The target was the molybdopterin synthase sulfur carrier subunit from Planctomycetota, or possibly one domain of it.

Target sequence: MSDVRNIVRVQLFAAARDIAGREVVELEIVRPTEIATLRKQLLEMVPGLQPLANALLWAVNNEYVRDDRVVGPSDAVACFPPVSGG

Starting minibinder sequence: SSEEAFEKVLAALKKIRKEAKEKGLSGKELILELLKLKNKIESNPDLKDIALILNVSVQYYEEKGYGDVEDVIESIEESIIKEVLRQLEKRQ

Modelled complex:
């Protein structure tokens, strides 16, 4: 349970961080929320990530997860693109 | 120092990439080498984000399957180089 606000902190790495211009994006949630929903919220907050949207790789508590993983404010969430295209 | 730790990680990745090309490592062999590196570095707090990128990338490629092994290691190396450079610049 969040004590003040239900905020998920999303740590950004690699190209996602460069495009966003910051290391962390805070997303407000009202209940435990799927990664798929957080992806949409992130893109609304940082539209520059739209070209990478389908390539973003998500991690929860240091483990790779799929879009249906549910997270809350106590989870460590990160994302970054998996391939730069070399 | 953290700079020395970053340099050691980058050197290890370049060595793994060279072996993948020269010895024709399979995807499983590449993953094993990358996990050895993750295990060496994960206890160093200066390298926690590097270890995260490495571990999560390995899990992703293991699940999705490997196309060209050289492309996989190259992509992982590029992500880690970018993070190392970012952390070094932030410290200035």

Nothing was measured at the bench; all structures and effects on binding were computed.

Round 1 combined D49A+I53K+V56A+S75D, and predicted affinity fell sharply. In the starting binder, Asp49 and Ile53 lay against target Phe13, Ile53 and Val56 against target Phe80, and Ser75 against target Val83. The variant could not be placed reliably. Adding charge and removing bulk over this nonpolar surface probably spoiled the fit, although no single change could be blamed. The starting sequence remained the working design.

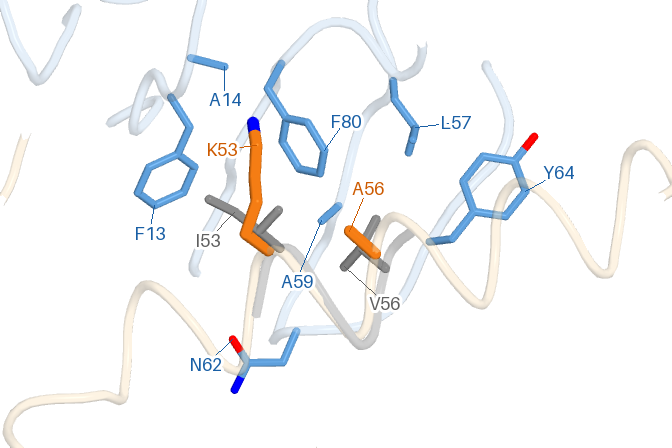
V56A+I53K laid onto the earlier pose, with old side chains gray, new ones orange, and target residues, including Phe13, Tyr64 and Phe80, blue. In every panel, a dashed line is a polar contact in that particular model; the text goes by what most predictions agree on, which may be fewer bonds.

In round 2, L35E left predicted affinity about level. Neither leucine nor glutamate at this site on the binder's second helix kept any lasting contact with the target, which may be why the charge was tolerated. The change was not kept.

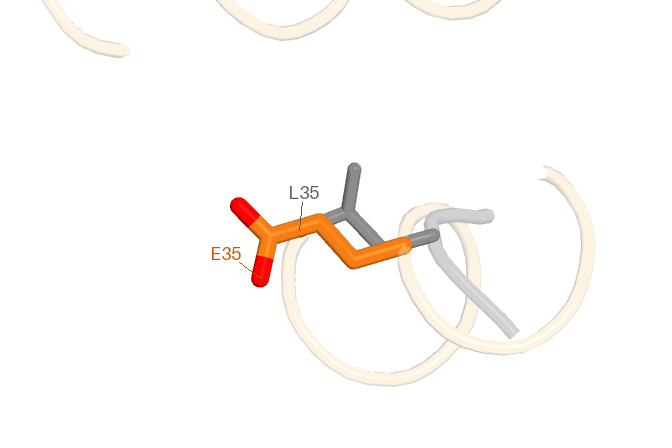
L35E, with no target residue near enough to draw.

Q59E+Y60L+K64R+R86L, in round 3, was far inferior by the score. Binder Gln59 had hydrogen-bonded to target Glu63 and the backbone of Tyr64, while binder Tyr60 rested on target Leu57, Tyr64 and Pro82. No dependable complex emerged. Plausibly the new glutamate repelled target Glu63 and leucine covered less than the tyrosine ring, but these effects were not separated from the other changes.

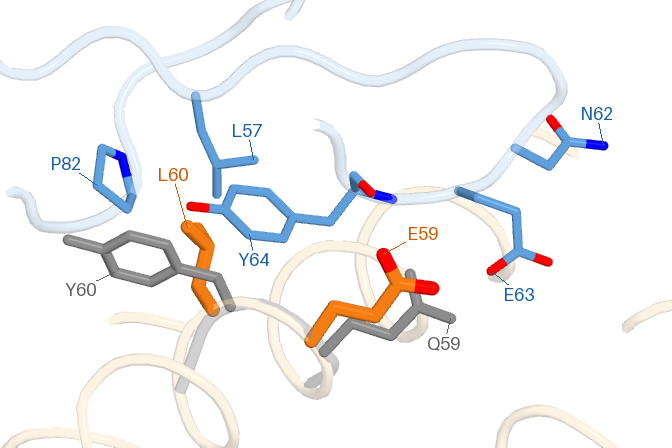
Q59E+Y60L laid onto the earlier pose beside target Leu57, Glu63, Tyr64 and Pro82.

Round 4 tried V56I+K82Q, which was predicted to weaken binding greatly. Binder Ile56 kept valine's contacts with target Ala59, Tyr64 and Phe80 and also reached target Leu57 and Glu63. Binder Lys82 had formed a salt bridge with target Asp18, whereas glutamine only grazed target Ala14 and Ala15. The lost charge pair, crowding by the extra carbon at position 56, or both could have been responsible.

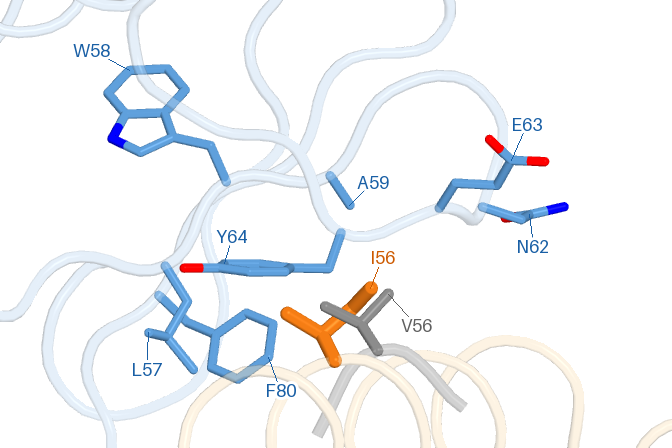
V56I among target Leu57, Ala59, Glu63, Tyr64 and Phe80.

With L52E+E78I in round 5, predicted affinity decreased steeply. Binder Leu52 had leaned on target Phe13 and Asn62, and binder Glu78 had hydrogen-bonded to target Ser84. The variant's placement was uncertain, but either change looked mismatched: one brought a carboxylate to an aromatic ring, and the other took away a serine's polar partner.

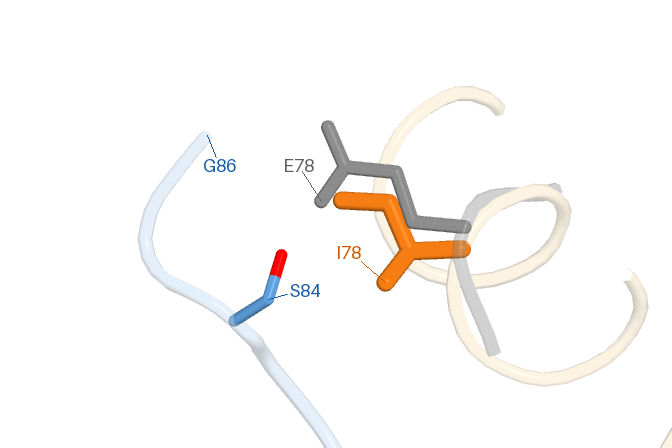
E78I superimposed on the earlier pose near target Ser84 and Gly86.

Round 6, D49N+V56H+Y60W+K64R, proved much inferior by the score. Binder Val56 and Tyr60 had occupied successive turns of the third helix, both touching target Tyr64. A polar imidazole and a bulky indole may have fitted that site poorly, though without a trustworthy pose the cause stayed open.

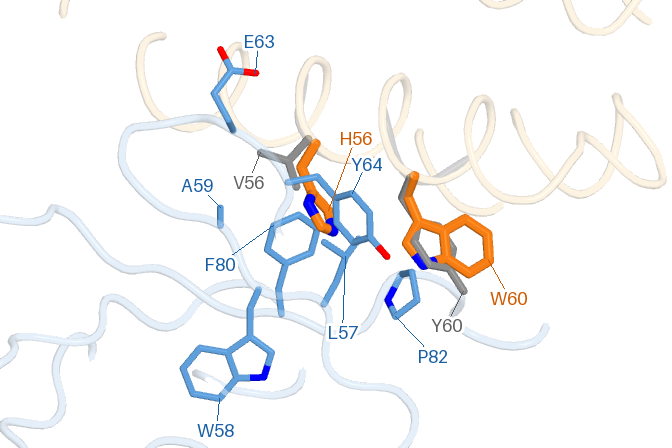
V56H+Y60W laid onto the earlier pose against target Leu57, Tyr64, Phe80 and Pro82.

Round 7 introduced L52V+S57D+Y61R+E63F, and predicted affinity fell a long way. The binder gave up the carboxylate of its Glu63, which had paired with target Arg66, and the ring of its Tyr61, which had met target Val83. It also shortened its Leu52 and acquired an aspartate where its Ser57 had brushed target Phe80. Any of these could have explained why no clear binding arrangement was found.

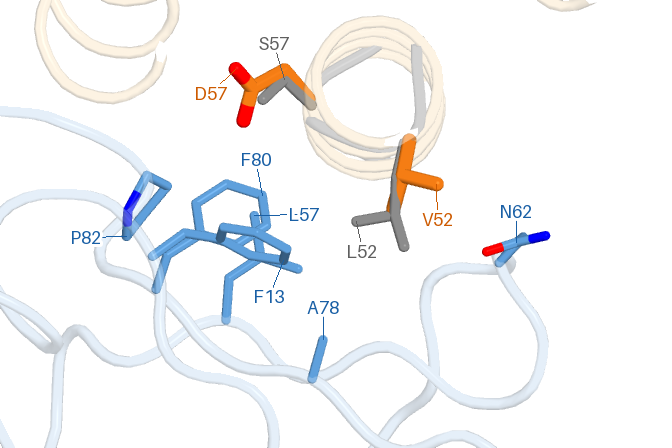
L52V+S57D superimposed on the earlier pose near target Phe13, Asn62, Phe80 and Pro82.

L52Y alone, in round 8, was predicted to weaken binding severely. The tyrosine retained leucine's contacts with target Phe13 and Asn62 and added target Ala59 and Ala78. Other contacts formed farther away, but binder Gln59 lost its hydrogen bond to target Glu63, binder Ser75 left target Val83, and binder Glu83 left target Phe13. The larger ring apparently shifted the whole fit, so touching more of the target locally was no benefit.

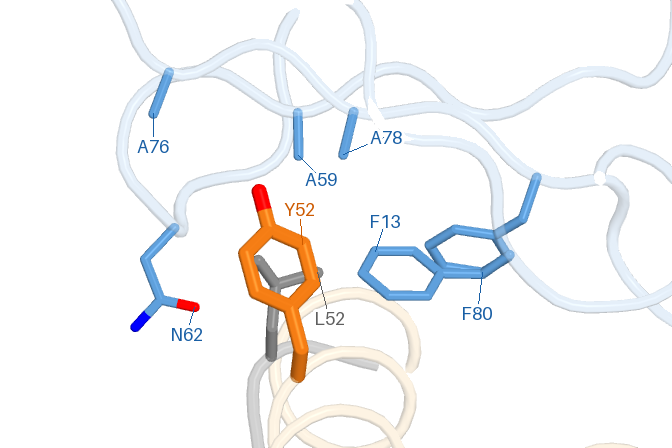
L52Y among target Phe13, Ala59, Asn62, Ala78 and Phe80.

In round 9, Q59W brought a large decrease in predicted affinity. The amide of binder Gln59 could both donate and accept hydrogen bonds, which suited target Glu63 and the Tyr64 backbone. Tryptophan is much bulkier and lacks the accepting oxygen, a likely reason that the variant found no convincing position.

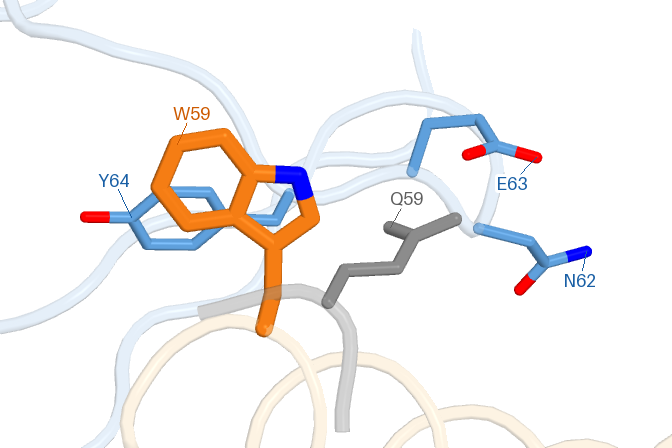
Q59W beside target Asn62, Glu63 and Tyr64.

The pair E83Y+K90L of round 10 was far inferior by the score. On the binder's fourth helix, Glu83 had formed a salt bridge with target Arg17 while touching target Phe13, and Lys90 had paired with target Glu23. Neutral replacements could preserve neither bridge. The complex was poorly defined, suggesting that at least one of the original side chains helped to seat the helix.

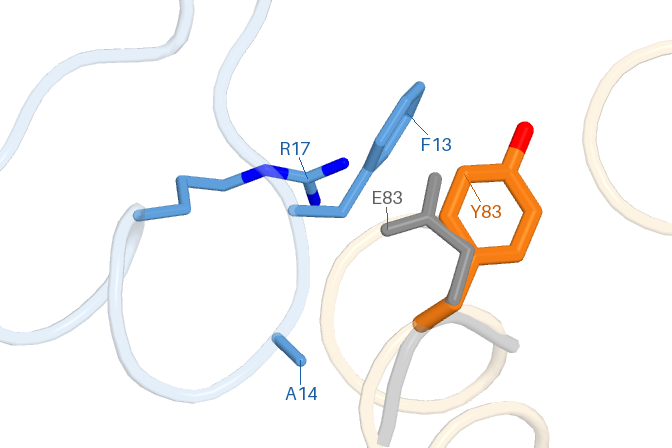
E83Y laid onto the earlier pose near target Phe13, Ala14 and Arg17.

Round 11 made D49N by itself, and predicted affinity rose. Asparagine lay against target Phe13 as aspartate had, so the gain may have come from removing a charge beside the ring while keeping the shape. Binder Leu52 now reached target Phe80, and binder Tyr60 and Val72 met target Val83, although binder Ile53 slipped off target Phe13. This became the working design; in round 6, the accompanying changes had evidently masked the benefit.

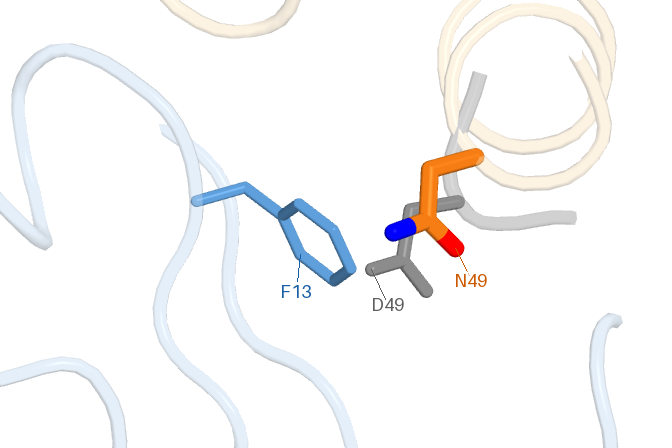
D49N next to target Phe13.

N55G+E63K+K82Q+K90A followed in round 12 and was predicted to weaken binding greatly. These changes removed the binder's salt-bridge partners for target Arg66, Asp18 and Glu23, reversing the charge opposite Arg66. Glycine also discarded the side chain that had bonded to the backbone of target Asn62 and may have loosened the helix. No reliable structure was available to apportion the loss.

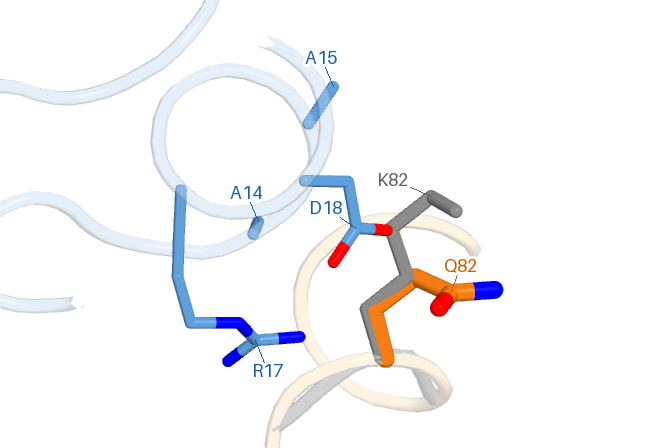
K82Q superimposed on the earlier pose near target Ala14, Ala15, Arg17 and Asp18.

After N49R in round 13, predicted affinity fell far below that of the working design. Binder Asn49 had touched target Phe13, but the arginine variant could not be positioned with confidence. Since asparagine outperformed both aspartate and arginine, the site seemed to prefer a compact, neutral side chain.

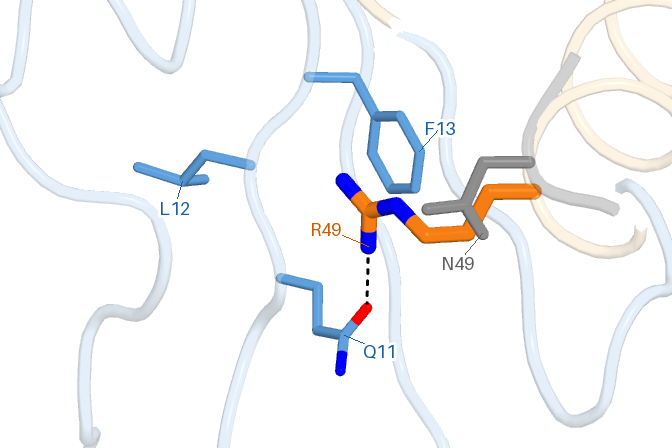
N49R beside target Gln11, Leu12 and Phe13.

Round 14, D71L, was roughly equal by the score. Binder Asp71 had only skimmed target Ser84, and leucine settled against target Gly85. A contact with the target's glycine-rich, probably mobile tail seemed to offer little, and the change was set aside.

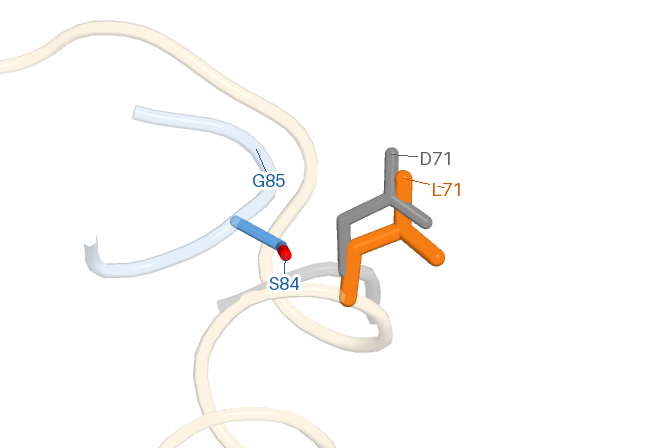
D71L near target Ser84 and Gly85.

Round 15 paired L35K+N55R, which was predicted to strengthen binding. Binder Arg55 preserved the hydrogen bond to the backbone of target Asn62 and added a salt bridge with target Glu63, as its long, positive side chain allowed. Binder Ile76 also came against target Val83. Binder Lys35 made no persistent contact, so arginine was the likelier contributor, though it was never tested alone. Both changes joined the working design.

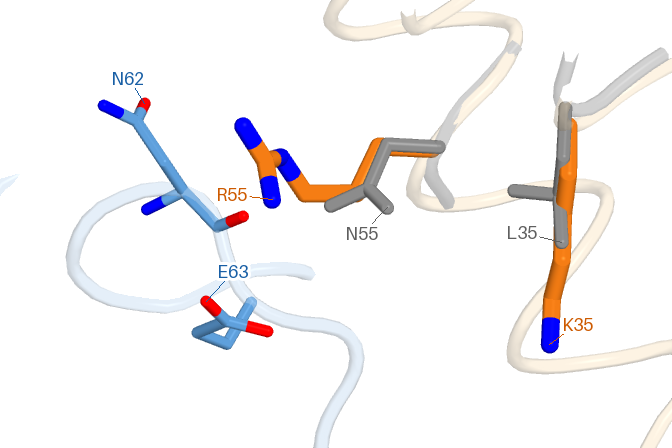
L35K+N55R, shown with target Asn62 and Glu63.

With E70K+R86F in round 16, predicted affinity hardly moved. Binder position 70 had no regular target partner before or after. Binder Arg86 had sat near the like charge of target Arg17 while pairing with target Glu23, and phenylalanine touched both without any charge. Relief of repulsion may have offset the lost bridge. The working design stayed as it was.

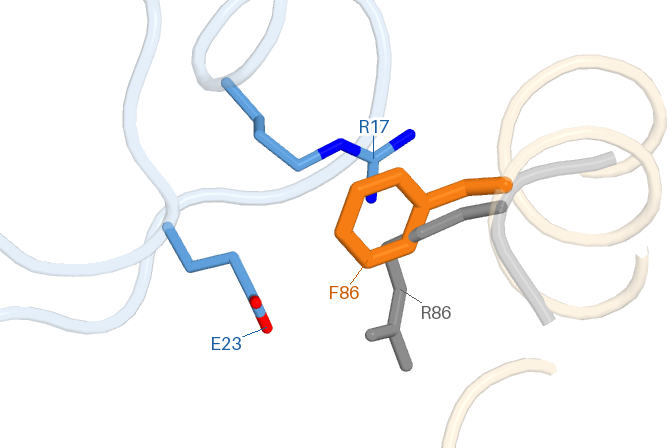
R86F beside target Arg17 and Glu23.

Round 17 brought A51V+S57I+D68P+R86F, and predicted affinity increased. Binder Ser57 had scarcely reached the target, whereas Ile57 rested on target Phe80 and Pro82, a good match for a branched hydrocarbon. Nearby, binder Ile53 regained target Phe13 and binder Tyr60 moved from target Val83 to Pro82, while binder Leu52 left target Phe80. Binder Phe86 again met target Arg17 and Glu23.

Because R86F had brought no evident gain in round 16, S57I offered the most direct explanation. However, binder Val51 and the loop residue Pro68, neither in sustained contact with the target, might have helped by shaping the binder itself. All four changes were carried forward.

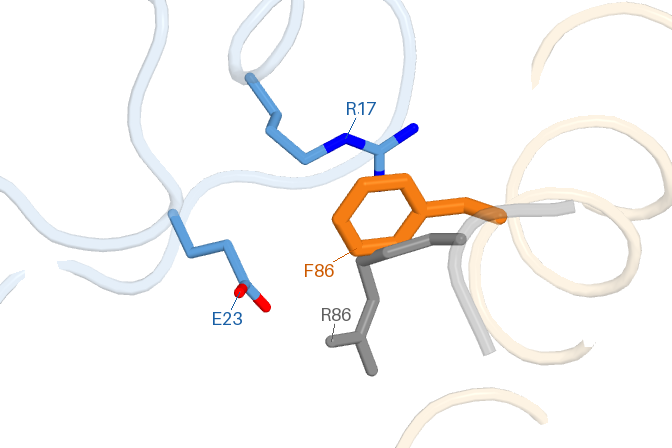
R86F with target Arg17 and Glu23.

The best design overall thus carried L35K+D49N+A51V+N55R+S57I+D68P+R86F. It was far superior to the start by the score, and its interface was modelled with confidence.

Final sequence: SSEEAFEKVLAALKKIRKEAKEKGLSGKELILELKKLKNKIESNPDLKNIVLILRVIVQYYEEKGYGPVEDVIESIEESIIKEVLFQLEKRQ

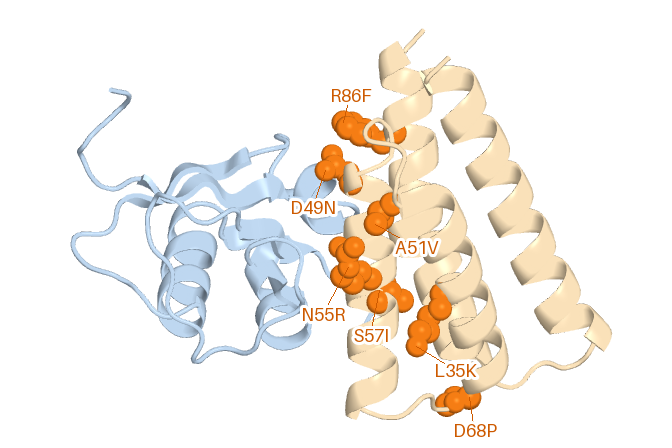
The whole final complex, with the target pale blue, the binder pale orange, and side chains that differ from the start as orange spheres.

The predictions favored a binder whose third helix laid closely fitted nonpolar side chains over target Phe13, Leu57, Tyr64, Phe80 and Pro82. Binder Leu52, Ile53, Val56, Ile57 and Tyr60 filled that role, with a small neutral amide at position 49 beside target Phe13. Along the polar edge, binder Gln59 bonded to target Glu63 and the Tyr64 backbone, and binder Glu63 paired with target Arg66. Binder Arg55 held the backbone of target Asn62, although its salt bridge did not persist in the final model.

On the fourth helix, the favored designs kept complementary charges, with binder Lys82, Glu83 and Lys90 facing target Asp18, Arg17 and Glu23, respectively. Binder Ser75, Glu78 and Ser79 supplied hydrogen bonds to the target's stretch from Pro81 to Ser84, while binder positions 35, 70, 71 and 86 tolerated quite different chemistry. The predictions argued most directly against tyrosine at binder position 52, tryptophan at 59 and arginine at 49. Less certainly, since those changes came in groups, they disfavored resizing binder Val56, placing charge over the nonpolar patch, and stripping away the salt bridges around it.